Mutating an antibody Fv against a Thermoprotei protein

The target is a phosphomevalonate dehydratase small subunit-like domain-containing protein from Thermoprotei.

Target sequence: MVIKYRIRTIVEGDVEGKGLVINQAVSFLGDLDPKNGVLLGKYLVKDLILFIPYGKGSTVGSYVIYGLKKYGNSPKAIVMSSADAVTITGCILADIPLFDGLPIEFFKKERMIERVRIKDNICEVFE

Starting Fv, with VH and VL each numbered sequentially: VH: QVQLQESGPGLVKPSETLSLTCSISGVSDEIRLDSWIRQSPGKGLEWIGYILDDVFPNYNPSLKSRLTISVDTSKNQFSLKITSVTAADTAVYYCASAIIGGSRSVEYWGQGTPVTVSS VL: EIVLTQSPATLSVSPGGRASLSCRASQSIDDDLSWYQQKPGQAPRLVIYGDSNRATDISPRFSGSRSGTDFNLTISRMQSGDFAVYFCQQWFQNPLTFGQGTKLEIK

Backbone model:
Amino acid sequence: MVIKYRIRTIVEGDVEGKGLVINQAVSFLGDLDPKNGVLLGKYLVKDLILFIPYGKGSTVGSYVIYGLKKYGNSPKAIVMSSADAVTITGCILADIPLFDGLPIEFFKKERMIERVRIKDNICEVFE
Amino acid sequence: QVQLQESGPGLVKPSETLSLTCSISGVSDEIRLDSWIRQSPGKGLEWIGYILDDVFPNYNPSLKSRLTISVDTSKNQFSLKITSVTAADTAVYYCASAIIGGSRSVEYWGQGTPVTVSS
Amino acid sequence: EIVLTQSPATLSVSPGGRASLSCRASQSIDDDLSWYQQKPGQAPRLVIYGDSNRATDISPRFSGSRSGTDFNLTISRMQSGDFAVYFCQQWFQNPLTFGQGTKLEIK
Repeated sequence: MVIKYRIRTIVEGDVEGKGLVINQAVSFLGDLDPKNGVLLGKYLVKDLILFIPYGKGSTVGSYVIYGLKKYGNSPKAIVMSSADAVTITGCILADIPLFDGLPIEFFKKERMIERVRIKDNICEVFE
Repeated sequence: QVQLQESGPGLVKPSETLSLTCSISGVSDEIRLDSWIRQSPGKGLEWIGYILDDVFPNYNPSLKSRLTISVDTSKNQFSLKITSVTAADTAVYYCASAIIGGSRSVEYWGQGTPVTVSS
Repeated sequence: EIVLTQSPATLSVSPGGRASLSCRASQSIDDDLSWYQQKPGQAPRLVIYGDSNRATDISPRFSGSRSGTDFNLTISRMQSGDFAVYFCQQWFQNPLTFGQGTKLEIK
């Protein structure tokens, strides 16, 4: 079964891969270790399509997102309910595809998604 | 560990350019935010600007029109220039660094170098 | 620009005593506040980051806390090396700003 969501493109990129859905706001300065690519002390984010409802916290968090790119630990993309300025700036600096516009109900359960495809402002979720 | 050392003239004439260099040693593969900060009796500690990963500068708006931070990656150095200086630019100048993903703060400081703007 | 207001300007404490230093932010800065110690003729030294985390090699006698936009640095069992000027600094947004300092002196 595929479910299609209309999304807004903030940083362009066609991507396909496994998804990781996070069910809480993320402070990139506090919750992300860019050198090891670890989010929330337990998730390796490299090459995943990362679904986060909201970001929060310091503008320095943008530089932590940049650090993911420099250490070779970038996710394939980030998809949000509503993108915040810190995430937008970080993804621009790191050239990480960024999208928003998913309904908040999408993020109610932390889970892995076997296949996600993003193209032409459509996020296709195969679960 | 990261170590920083400021160098440059301690005396600069009014209207001329203040020019300082920071040499960095003990570097690793970690991404740095390299900063200039100054301290004077009248203004206390004042952030001048920083540069992320030798590429992305950000400047204090109060100094931006007179200010340049530049990098020489081959020498592990970054530099500060402030043009058209006045007595208000007299301060102790520090270079300092933060590690991105580290302590979320400027952690490594040079010893500081006093600069006086005087005829 | 975010203003950090420190109080008191000077605090006198007997050796072995306890000091509490205040820093108030002019707007919400989450937990993105650092505390620095500065002794005469020296550069500032990081003591606390992220409002409550001790920097490397900082004694557990130093602790930080936050209530809303009010931040505190507490130093228990004051030792001779703790008498210095303390600055808070916000890392929430540019321009980065420092408080004016609290001088902690021997009573």

All structures and changes in binding here are computed, not measured.

1. Q: Does predicted binding get worse or better with VL D30G? A: Most likely neither, so the starting design remains the current lead. This CDR-L1 aspartate only grazes target G57, and glycine makes no lasting contact, suggesting that the side chain contributes little here.

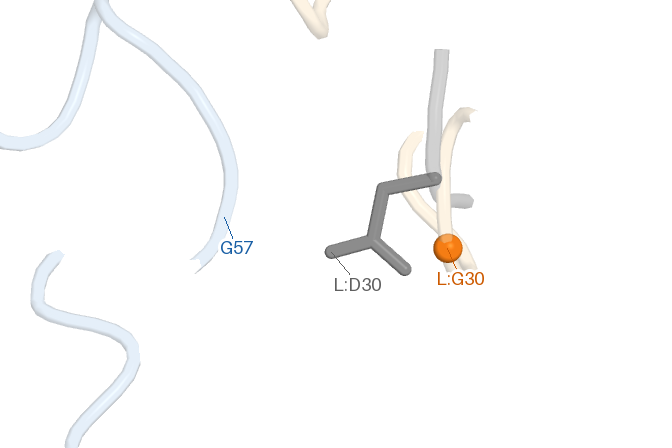
VL D30G near target G57, with the old side chain gray, the new orange and the target blue. In every panel, a dashed line is a polar contact in that particular model; only those that persist from model to model count as bonds in the text.

2. Q: Would the VH E30P+L33P variant lose grip on the target? A: Yes, its predicted grip loosens greatly. In CDR-H1, E30 brushes target K35 and Y71, while L33 rests against target Y63. The variant cannot be placed reliably. Proline restricts the backbone and may distort this loop, but neither mutation can be singled out.

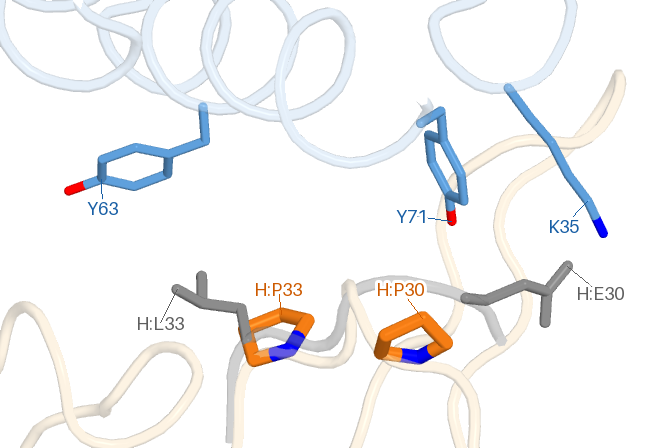
VH E30P+L33P laid onto the earlier pose, with target K35, Y63 and Y71.

3. Q: Should I prioritize VH L52V+F56V? A: Yes; predicted binding rises, and this becomes the current lead. In CDR-H2, V52 retains the packing against target Y63 and Y66. VH V56 gives up the phenylalanine's contacts with target Y66 and L93, while VH V55 now meets Y66. Smaller side chains may let the loop settle better, although VH L33 and Y50 lose interactions with target Y63.

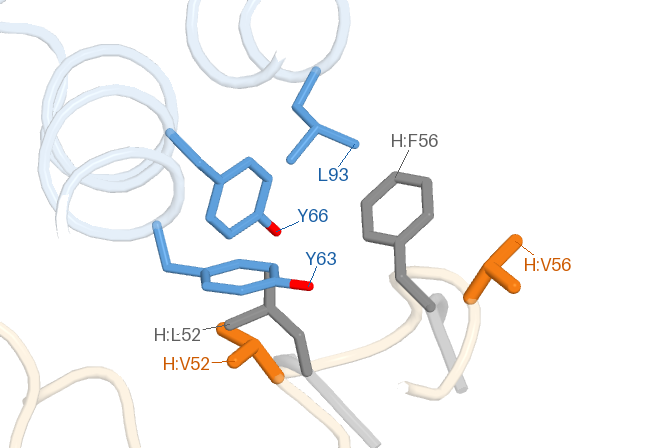
VH L52V+F56V with target Y63, Y66 and L93.

4. Q: Say we engineer in VH S103T. Gain, loss or no real change? A: No real change is predicted, and serine stays. Neither residue holds a steady target contact from this CDR-H3 position, so the added methyl probably matters little.

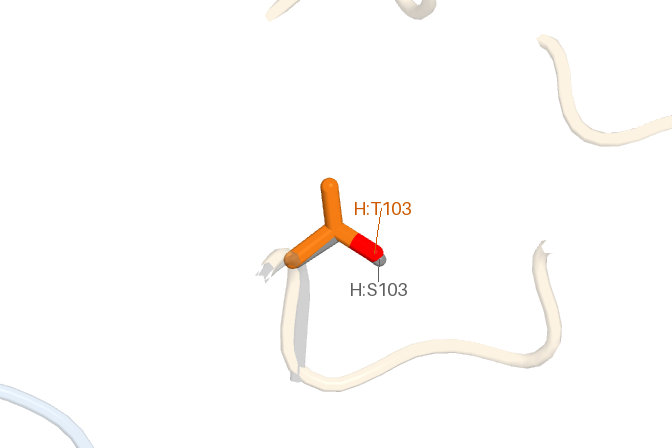
VH S103T, with no target residue close enough to draw.

5. Q: What is the call on VH V52L+D53Q: keep, cut or indifferent? A: Cut; modelled binding worsens sharply. Either residue at VH 52 lies against target Y63 and Y66. VH Q53 keeps a hydrogen bond to target Y66 but loses the aspartate's packing there and its salt bridge to target K70. The bridge from VH D29 to target K35 also disappears. Lost charge pairing is a plausible cause, though D53Q is not tested alone.

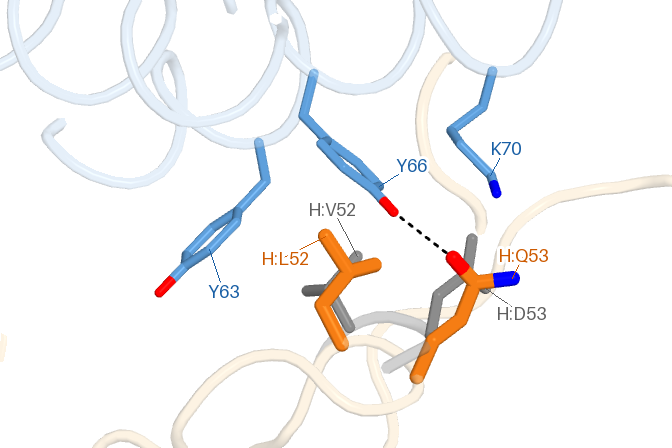
VH V52L+D53Q with target Y63, Y66 and K70.

6. Q: Is VL F92Y+N94D expected to bind less or more avidly than the current lead? A: Less avidly. In CDR-L3, Y92 still lies against target G57, but its backbone pairing shifts from target T59 to S58. VL D94 adds hydrogen bonds to target T59. These may fail to repay the shifted pairing or the cost of stripping water from a charge.

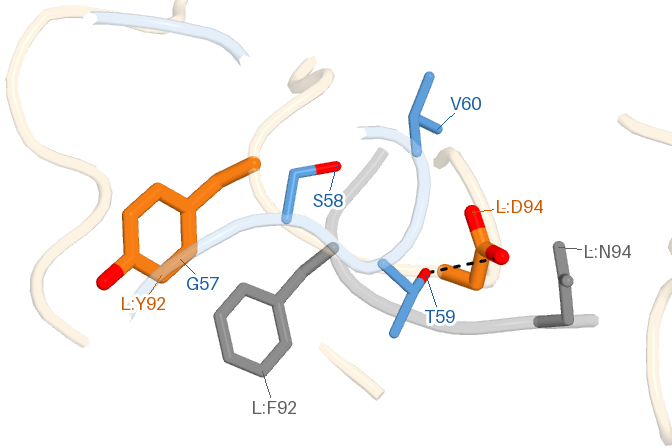
VL F92Y+N94D with target G57, S58, T59 and V60.

7. Q: Does VH L33W+R104S make predicted binding worse or better? A: Much worse, most likely. Tryptophan covers target V60 and Y63, where leucine only skims V60, but serine in CDR-H3 loses the arginine's packing against target L29. The added bulk, the lost contact or both could be responsible.

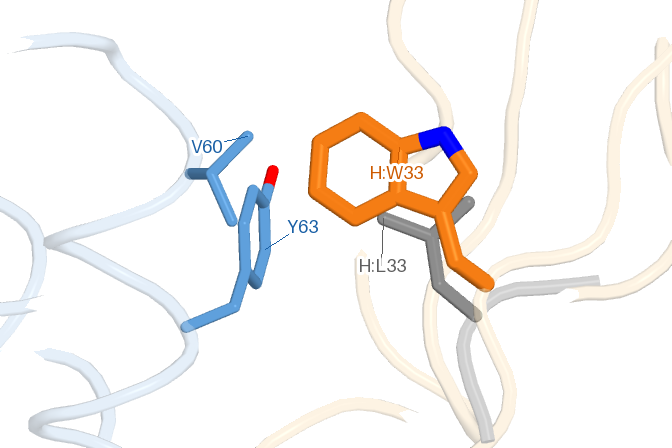
VH L33W with target V60 and Y63.

8. Q: If VL D32K were made, would it lose grip? A: Yes, a far looser grip is predicted, with no dependable placement on the target. This CDR-L1 aspartate lightly contacts target L29 and S58, and in the starting design it hydrogen-bonds to the S58 backbone. A longer, positive side chain probably suits that spot poorly.

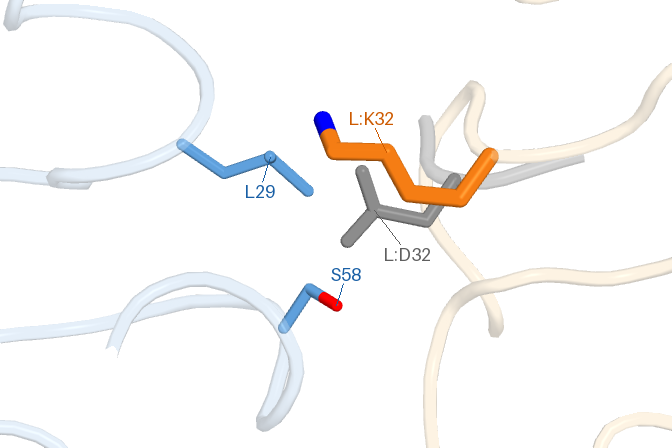
VL D32K with target L29 and S58.

9. Q: Does VH I31L+P57T deserve priority? A: Yes; computed binding improves, making this the current lead. VH L31 keeps the isoleucine's contacts with target Y66, K70 and Y71, dropping G67. VH 57 has no steady contact before or after, yet VH L33, Y50 and V56 gain interactions with target Y63. Removing proline may relax CDR-H2, but the two mutations' effects cannot be separated.

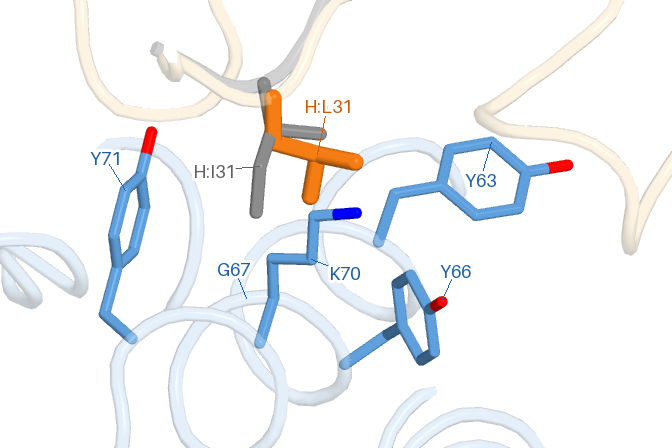
VH I31L with target Y63, Y66, G67, K70 and Y71.

10. Q: Suppose we introduce VH L33F+R104F. Gain, loss or no real change? A: A predicted loss. VH F104 meets target V60 and Y63 instead of L29, while VH F33 loses the leucine's hold on Y63. VH V55 also leaves target Y66. The two new rings may compete for one patch.

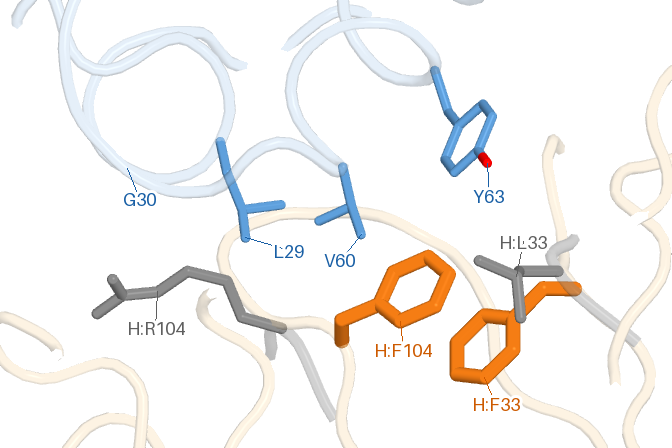
VH L33F+R104F with target L29, G30, V60 and Y63.

11. Q: Keep, cut or indifferent on VH L33F alone? A: Cut; predicted binding worsens. The ring reaches target V60 as well as Y63, but VH Y50 loses its hydrogen bond to Y63, and VH D53 and V55 stop packing against target Y66. An aromatic here seems to displace useful neighbors.

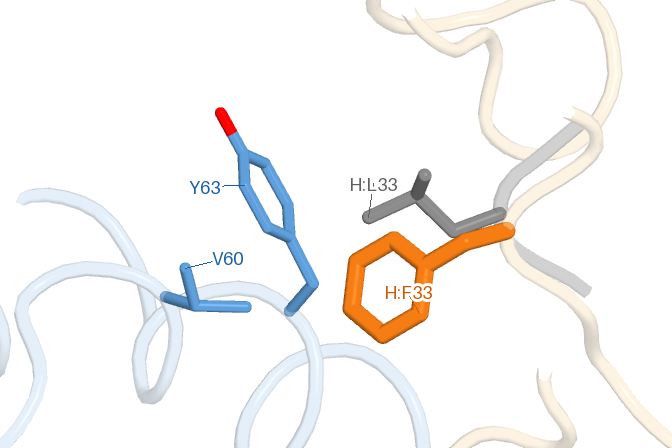
VH L33F with target V60 and Y63.

12. Q: Would VL D32W+F92G bind less or more avidly than the current lead? A: Less avidly, as modelled. Tryptophan makes fuller contact with target L29 and S58. Glycine preserves backbone pairing with target T59 but lacks the ring that covers G57 and S58. CDR-H3 also loses packing against target Y63 and L29, so the new contacts apparently do not compensate.

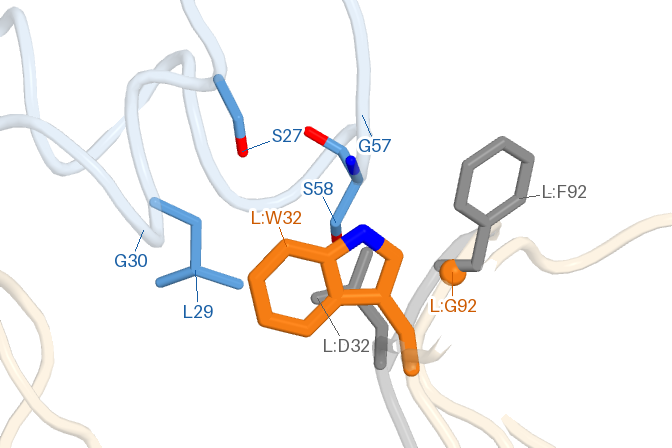
VL D32W+F92G with target S27, L29, G30, G57 and S58.

13. Q: Is predicted binding worse or better with VL N94P? A: Better, most likely, and it becomes the current lead. Both residues only graze target T59, so direct contact does not explain the gain. Proline may steady CDR-L3. Elsewhere, VH L33 moves from target Y63 to V60, VH I100 also reaches V60, and VH N58 replaces VH Y50 as Y63's hydrogen-bond partner.

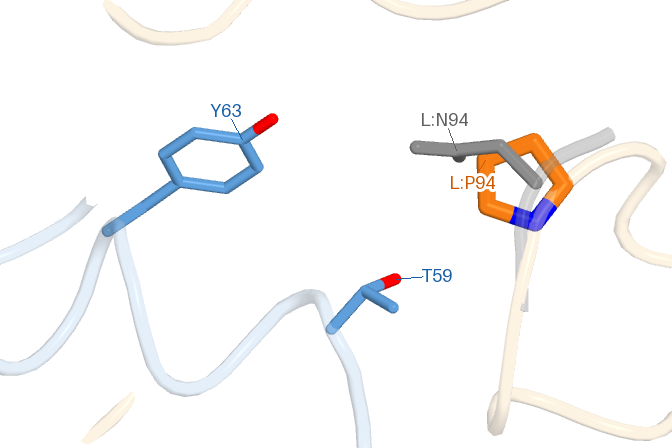
VL N94P with target T59 and Y63.

14. Q: Would VH E30L+L31F lose grip on the target? A: Yes, its modelled grip loosens. VH L30 trades the glutamate's salt bridge with target K35 for packing against Y71. VH F31 spreads over more of the target helix but loses the backbone hydrogen bond to Y71. Extra nonpolar contact appears a poor substitute for these polar links.

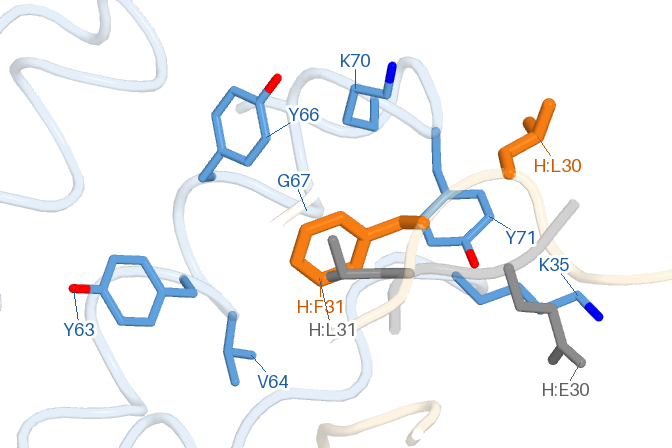
VH E30L+L31F with target K35, Y63, Y66, K70 and Y71.

15. Q: Should I prioritize VH G101R? A: No; predicted binding falls. This CDR-H3 glycine sits lightly against target L32, D33, P34 and V64. Arginine adds packing and a salt bridge with target D33, but VH I100 comes off target V60. Fitting in a large side chain may cost more than the bridge returns.

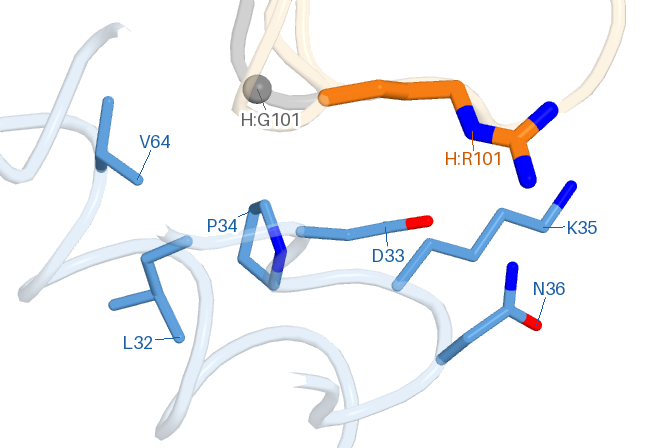
VH G101R with target L32, D33, P34, K35, N36 and V64.

16. Q: Say we build VH V55W + VL P94S. Gain, loss or no real change? A: A computed loss. Tryptophan keeps the contact with target Y66 and reaches L93, which VH V56 relinquishes. Serine, like proline, hardly meets target T59, and VH N58 loses its hydrogen bond to target Y63. Crowding in CDR-H2 or a looser CDR-L3 could explain the result.

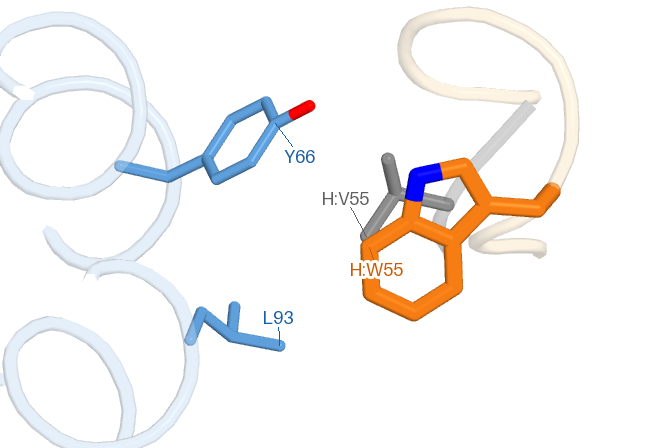
VH V55W with target Y66 and L93.

17. Q: What is the call on VH G101Y + VL P94N: keep, cut or indifferent? A: Cut; expected binding worsens. Tyrosine leans on target P34 and K35, asparagine brushes target T59 and Y63, and VL D30 leaves target G57. Undoing the favorable proline could account for the loss, so the tyrosine's own effect is uncertain.

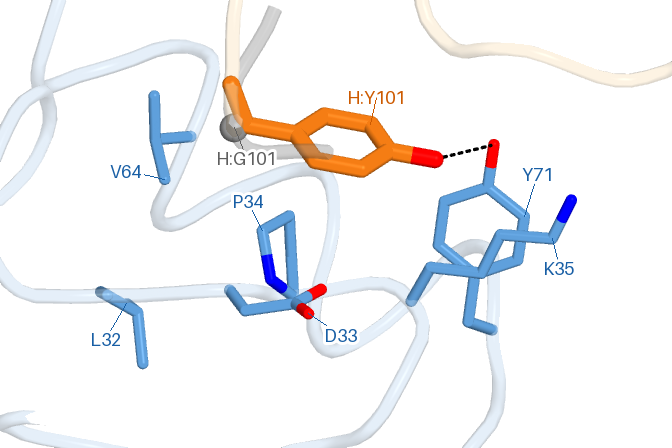
VH G101Y with target L32, D33, P34, K35, V64 and Y71.

The best design overall is variant 13, carrying VH I31L+L52V+F56V+P57T and VL N94P. It is predicted to bind far better than the start, with a confidently modelled interface.

Final Fv: VH: QVQLQESGPGLVKPSETLSLTCSISGVSDELRLDSWIRQSPGKGLEWIGYIVDDVVTNYNPSLKSRLTISVDTSKNQFSLKITSVTAADTAVYYCASAIIGGSRSVEYWGQGTPVTVSS VL: EIVLTQSPATLSVSPGGRASLSCRASQSIDDDLSWYQQKPGQAPRLVIYGDSNRATDISPRFSGSRSGTDFNLTISRMQSGDFAVYFCQQWFQPPLTFGQGTKLEIK

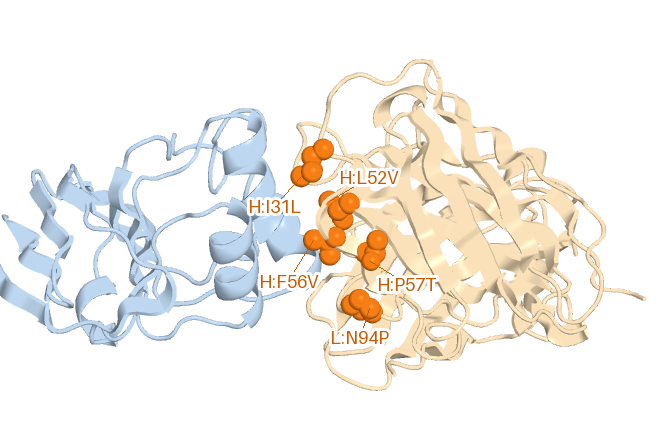
The final complex, with the target pale blue, the binder pale orange and side chains that differ from the start as orange spheres.

The predictions favor modest aliphatic side chains against the target's helical surface at V60, Y63, V64, Y66 and Y71, supplied by VH L31, L33, V52, V55, V56 and I100. VH Y50 adds a ring and VH N58 a hydrogen bond at target Y63. They also favor acids opposite the target's lysines: VH D29 and D53 at K70, and VH E30 at K35. Along target G57 to T59, the preferred arrangement combines an aspartate at VL 32, backbone hydrogen bonds involving VL W91 and F92, the F92 ring, and a proline nearby at VL 94.

The predictions argue against phenylalanine at VH 33, arginine at VH 101 and lysine at VL 32. Paired mutations also caution, less certainly, against prolines in CDR-H1, removing the salt-bridging acids and adding large rings elsewhere. A bigger side chain often gains contacts of its own here while its neighbors lose theirs and predicted binding falls.